The starting design is a nanobody of 124 residues, set against a dynein light chain from the blood fluke family Schistosomatidae.

The target sequence: MTSSDNKLVAVVKYVDMPEEMQNDAVELCYQGMEKFGEECKIATYLKKEFDNRYGKHWHCVVGKSFGSYISHEENKFIFFHLNDYYVILYKAG

The starting binder: QVQLVESGGGLVQAGGSLRLSCAASGFTYDNNNMGWYRQAPGKQRELVAAIAFSTYTAYGDSVKGRFTISRGNAKNTVYLQMNSLSVEDTAVYYCARLRVVVLTVEDESSYDYWGQGTQVTVSS

Nothing here has been measured: the structures and the effects on binding are all a model's predictions. Residues are numbered sequentially along each chain, with no antibody numbering scheme.

The binder sits across a target helix and the extended segment beside it. From CDR1, Y29 rests on target E20 and N23. From CDR2, F53 lies against target L8, V26, E27 and Y30, while Y56 covers target L8 and Y30. From CDR3, V100 meets target N23, and L103 forms a backbone hydrogen bond with target A10. Framework residue K64 makes a salt bridge with target D5.

Would E106N, at a CDR3 glutamate with no lasting target contact, make the binder better? Probably not; predicted binding looks unchanged. The asparagine only grazes target N6, apparently too lightly to matter. The starting design remains the incumbent, the best design so far, on which the next variant is built.

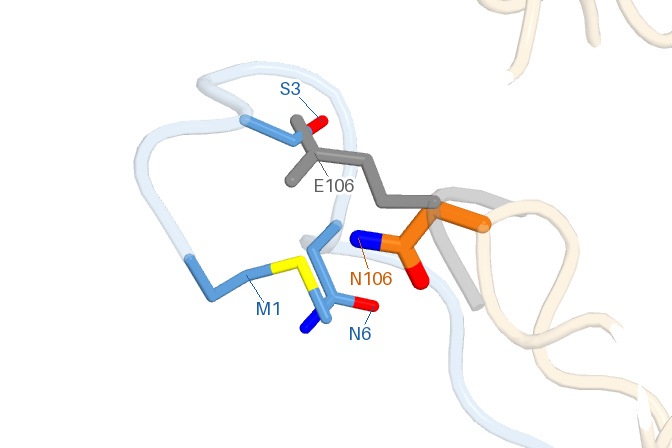
E106N beside target M1, S3 and N6, with the old side chain gray, the new one orange and target residues blue. In every panel, a dashed line is a polar contact in that particular model; the description keeps to bonds found in a majority of the models.

In CDR3, V101 brushes target A10, V11 and V12, and V102 brushes target A10. In the computational model, does V101N+V102A tighten or loosen the complex? It loosens it, and the incumbent stays. The model cannot place this variant reliably. Valines favor an extended backbone, so losing both may unsettle the loop beside the target strand.

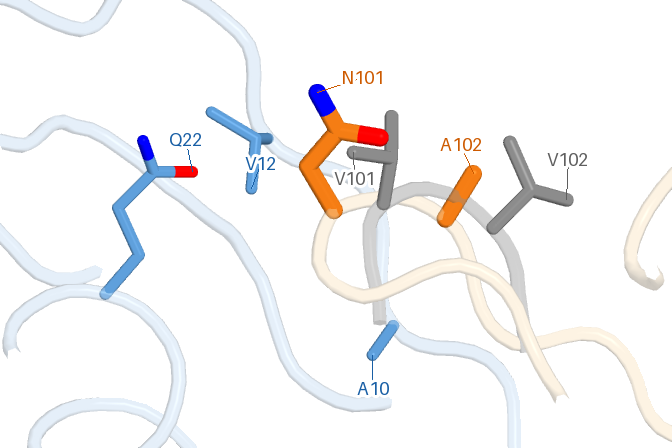
V101N+V102A with target A10, V12 and Q22.

Judge A58N+V101S, which changes a CDR2 alanine lacking steady contact and that same lightly touching V101: does predicted binding drop? No, it climbs, and the variant becomes the incumbent. Binder N58 skims target N6, while S101 makes a backbone-to-backbone hydrogen bond with target V12. Longer pairing along the target strand is a plausible reason, though neither mutation is tested alone.

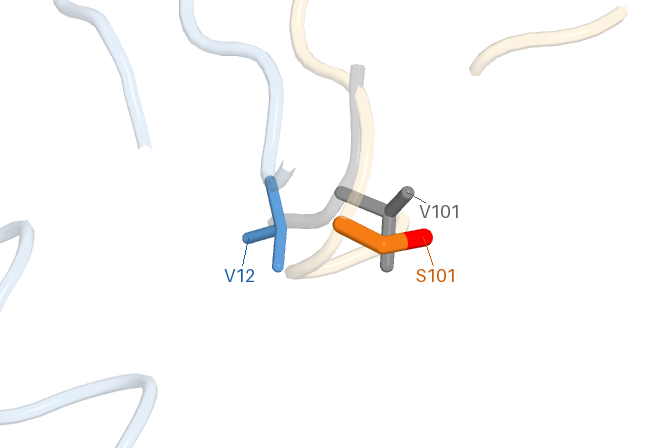
V101S next to target V12.

Binder Y59, in CDR2, has no stable contact, and V102 only brushes target A10. Is Y59L+V102Y predicted to bind less well than the incumbent? No, it is expected to bind better, and both mutations carry forward. Binder L59 also has no stable contact, but Y102 lies against target V11. The ring may cover more nonpolar surface on the strand, although an indirect contribution from Y59L remains possible.

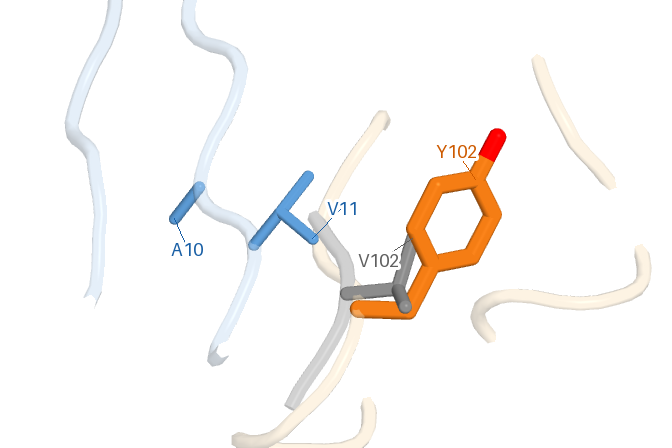
V102Y with target A10 and V11.

Binder Y29 leans on target E20, and F53 on target L8, V26, E27 and Y30. Would Y29H+F53H improve the binder? Probably not; it looks far worse in the model and is set aside. No dependable pose emerges. Histidine is smaller and more polar than phenylalanine and may suit the largely nonpolar patch under binder position 53 poorly, but either mutation could contribute.

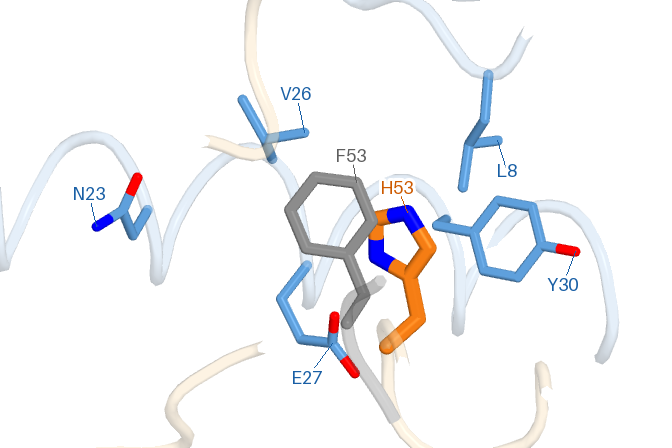
F53H among target L8, N23, V26, E27 and Y30.

N31, in CDR1, makes glancing contact with target E27. Does N31K tighten or loosen the modelled complex? It loosens it greatly, so N31 stays. Despite their opposite charges, the lysine forms no lasting contact with the glamutate. CDR3 also shifts: S101 still bonds to target V12, but no longer backbone to backbone, and Y102 leaves target V11 and takes over the bond to target A10 from L103. This altered strand pairing may account for the loss.

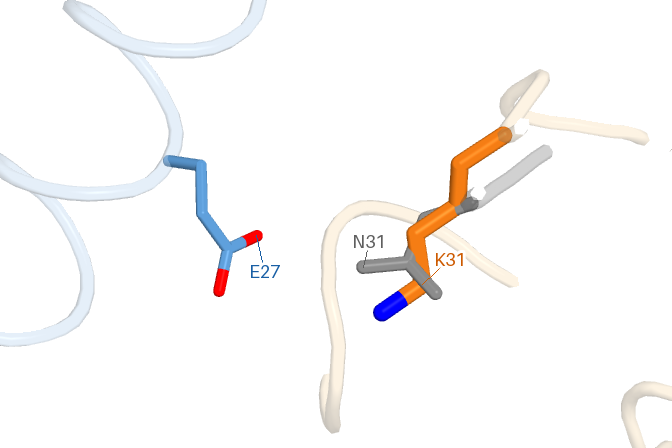
N31K near target E27.

Consider T28Y+Y29N in CDR1, where T28 has no regular partner and Y29 rests on target E20: does computed binding drop? Yes, it drops, and the incumbent is kept. Binder Y28 just reaches target E20, and N29 still lies against it. A small amide probably offers less surface than the ring it replaces, and a tyrosine next door does not seem to compensate.

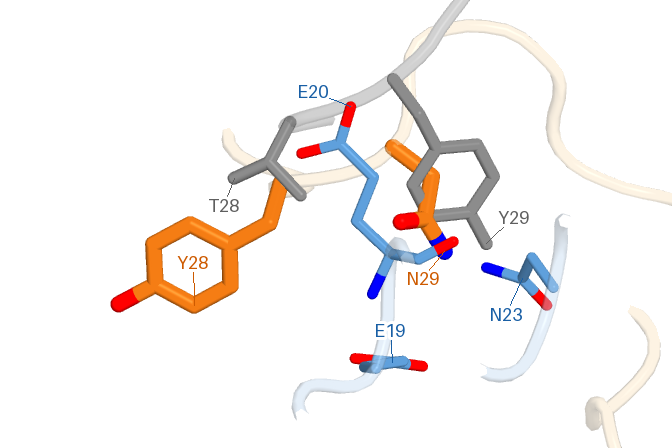
T28Y+Y29N with target E19, E20 and N23.

Binder S101 touches target V12 and pairs with its backbone, while L103 touches target L8 and pairs with target A10. Does S101V+L103R bind less well than the incumbent in the model? Yes, far less well, and neither mutation is retained. The variant has no trustworthy placement. Changing both residues may disrupt the strand pairing, and arginine would bring a charge beside a nonpolar target leucine.

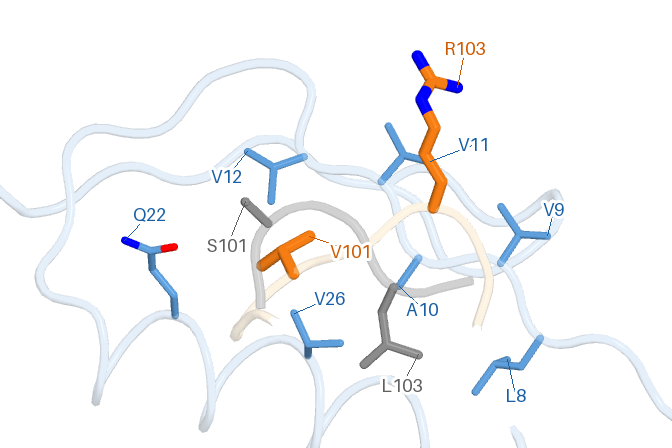
S101V+L103R with target L8 through V12, Q22 and V26.

Would T57N, at a CDR2 threonine with no persistent contact, make a better binder? Probably not; the prediction is worse, and T57 stays. Binder N57 gains a hydrogen bond from its backbone to target N6, and Y102 gains a backbone bond with target A10. These contacts do not explain the decline, a reminder that added hydrogen bonds need not improve a design.

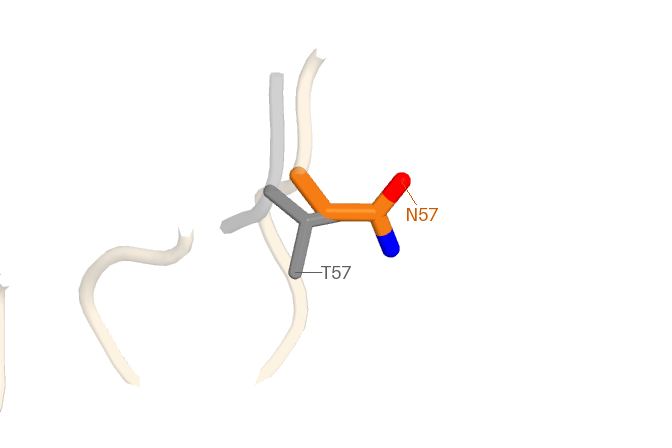
T57N, with no target residue close enough to be drawn.

Binder F53 nestles against target L8, V26, E27 and Y30, while L59 has no steady partner. In the model, does F53R+L59Y tighten or loosen the complex? It loosens it sharply, leaving the incumbent in place. The pose becomes uncertain. Arginine might seem a match for target E27, but burying its charge near leucine and valine is probably costly. Restoring the binder's Y59 could also play a part.

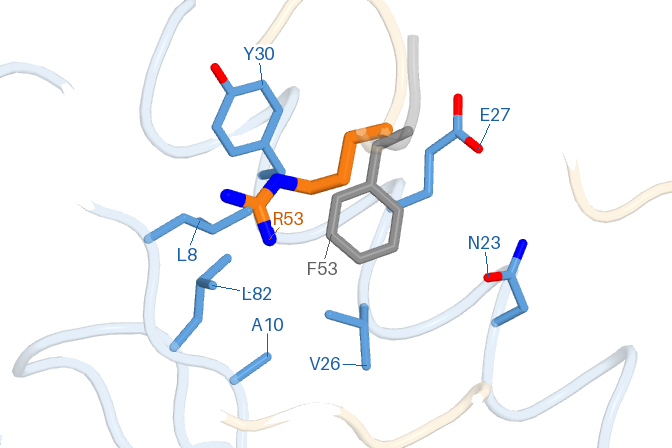
F53R laid onto the earlier design's pose, among target residues including L8, V26, E27 and Y30.

Take T28R, at the CDR1 threonine that makes no sustained contact: does predicted binding fall? Yes, it falls, and the threonine is kept. The arginine finds no sustained contact either, so the contacts leave this result unexplained. Adding positive charge is apparently not enough, even against a helix rich in acidic residues.

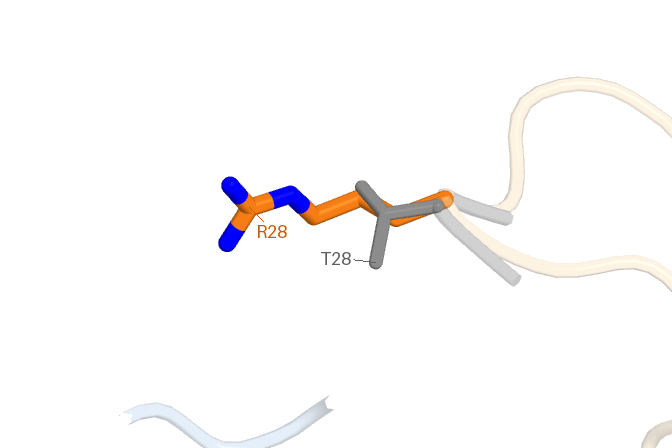
T28R, with no target residue within drawing range.

In CDR3, T104 lightly touches target L8 and V9. Is T104D expected to bind less well than the incumbent? No, it is predicted to bind far better, and it becomes the new incumbent. The aspartate forms a salt bridge with target K7 and settles against target V9. Binder E106 now bridges to that lysine too, and V100 gains contact with target E19. This mutation stands alone, so the credit is its own; the likely reason is charge pairing that secures this end of the loop.

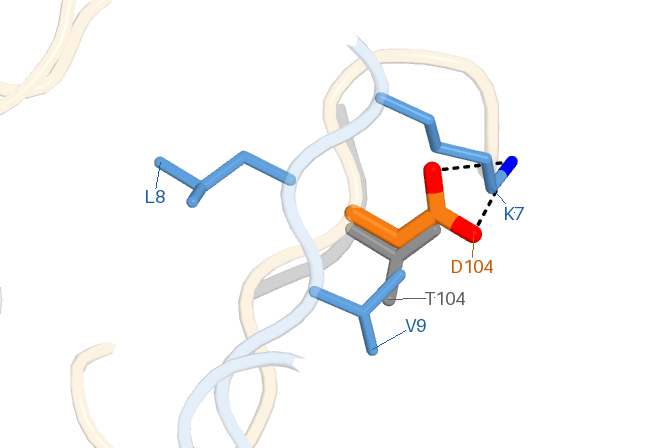
T104D with target K7, L8 and V9.

Binder Y56 lies on target N6, L8 and Y30 and hydrogen bonds with N6 and Y30, while binder F53 covers target L8, V26, E27 and Y30. Would F53R+Y56H make the binder better? Probably not; it looks far worse in the prediction and is discarded. No reliable arrangement is found. Replacing both rings with more polar groups probably strips CDR2 of its nonpolar packing.

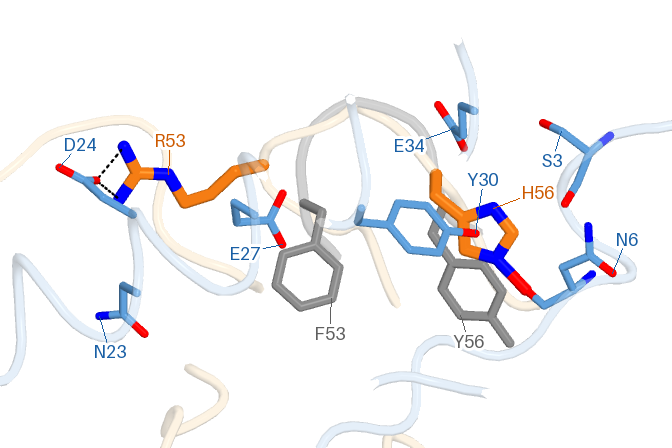
F53R+Y56H with target residues including N6, N23, E27 and Y30.

Binder D30, in CDR1, has no firm contact, and L103 pairs with the backbone of target A10. Does D30S+L103F tighten or loosen the computed complex? It loosens it greatly, and the incumbent stands. Yet F103 keeps the backbone bond and presses on target L8 and A10, binder V105 pairs with target L8, and binder T57 bonds to target N6. Meanwhile, binder T55 loses its bond to target Y30, and V100 loses contact with target Q22. The larger ring may shift the binder, but these mixed changes do not clearly explain so large a loss, and D30S may share the blame.

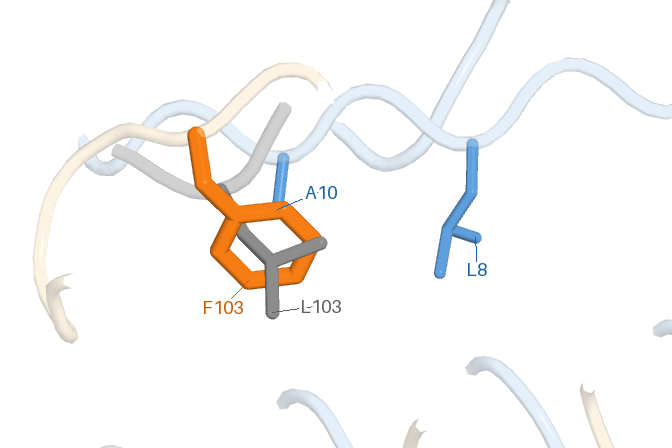
L103F beside target L8 and A10.

Judge F53M+S54Q, where F53 covers target L8, V26, E27 and Y30 and the backbone of S54 bonds to target E27: does modelled binding drop? No, it holds about steady, and the incumbent remains. Binder M53 covers the same residues, Q54 touches and hydrogen bonds to target E27, and T55 loses its bond to target Y30. This suggests that nonpolar bulk matters more than a ring at position 53, though the glutamine could be masking a cost.

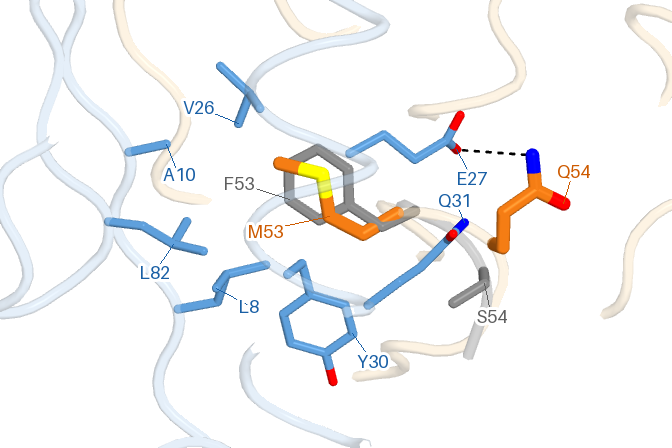
F53M+S54Q among target residues including L8, V26, E27, Y30 and Q31.

Binder D104 bridges to target K7 and rests on target V9, while F53 occupies its patch between target L8 and the helix. Is F53R+D104Q predicted to bind less well than the incumbent? Yes, far less well, so it goes no further. The model offers no convincing pose. Glutamine cannot form the salt bridge, and arginine probably disturbs the patch. All the F53R variants so far fare badly, which points toward that mutation without isolating it.

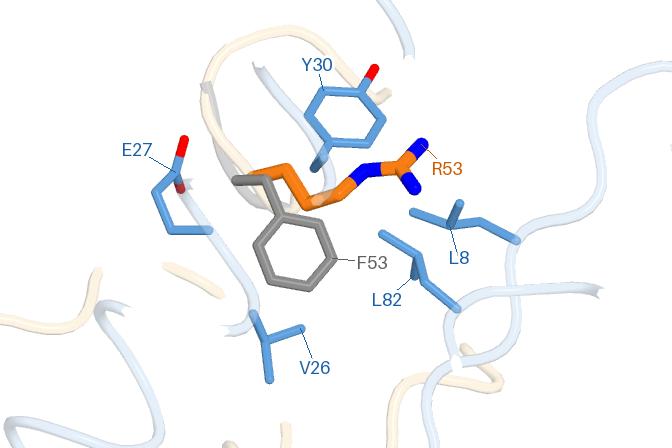
F53R laid onto the earlier design's pose, with target L8, V26, E27, Y30 and L82.

The backbone of binder S54 bonds to target E27, and V100 sits against target E19, Q22 and N23. Would S54W+V100E make the binder better? Probably not; predicted binding is far worse, and the incumbent is retained. The binder's position is too uncertain to read new contacts. The glutamate may be repelled by target E19, and the tryptophan may crowd the helix.

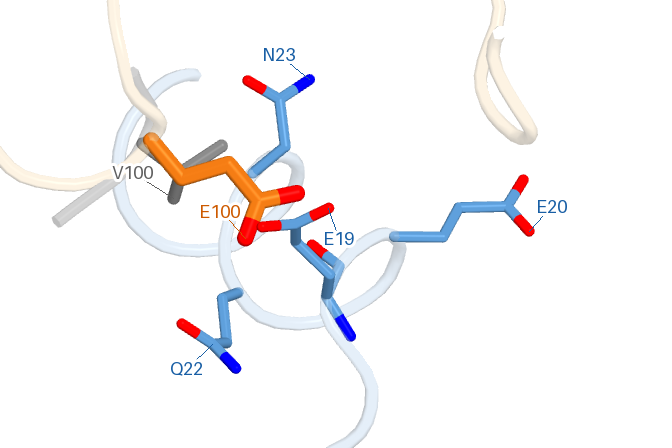
V100E laid onto the earlier design's pose, with target E19, E20, Q22 and N23.

The best design overall carries A58N+Y59L+V101S+V102Y+T104D. It is predicted to bind far better than the start, with a confidently modelled interface.

Its sequence: QVQLVESGGGLVQAGGSLRLSCAASGFTYDNNNMGWYRQAPGKQRELVAAIAFSTYTNLGDSVKGRFTISRGNAKNTVYLQMNSLSVEDTAVYYCARLRVSYLDVEDESSYDYWGQGTQVTVSS

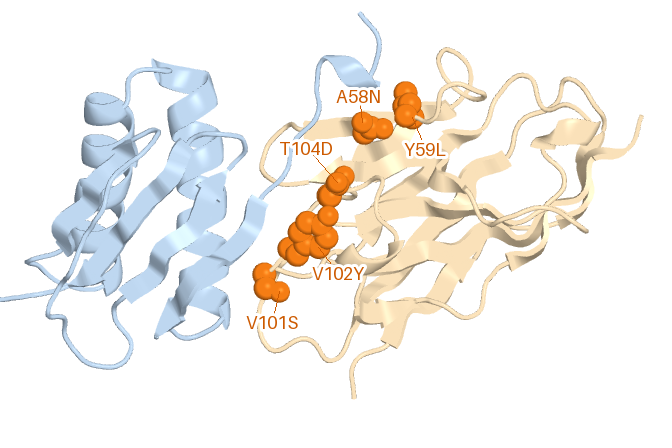
The whole final complex, with the target pale blue, the binder pale orange and side chains that differ from the start as orange spheres.

What, then, does this target want from a binder? Along its strand, the predictions favor a CDR3 that pairs backbone to backbone, binder S101 with target V12 and binder L103 with target A10. The favored combination has a small serine at 101, a tyrosine at 102 lying over target V11, and a leucine at 103. The clearest single gain comes from an acidic side chain at binder position 104, which joins E106 in engaging target K7.

Along the helix, the predictions favor nonpolar and aromatic packing. Binder position 53 suits phenylalanine, or methionine when accompanied by S54Q. Binder Y56 covers target L8 and Y30, and binder Y29 and the compact, uncharged V100 rest near target E19 and N23. Hydrogen bonds from binder S54 to target E27 and from binder T55 to target Y30 border this packing.

The predictions disfavor variants that put charge at binder positions 53, 100 or 103, or trade the interface rings for smaller polar groups, although that evidence comes from paired mutations. They also disfavor T57N, the bulkier L103F paired with D30S, and positive charges at binder positions 28 and 31. Added charge appears to pay when it has a definite partner within reach, as binder D104 has in target K7.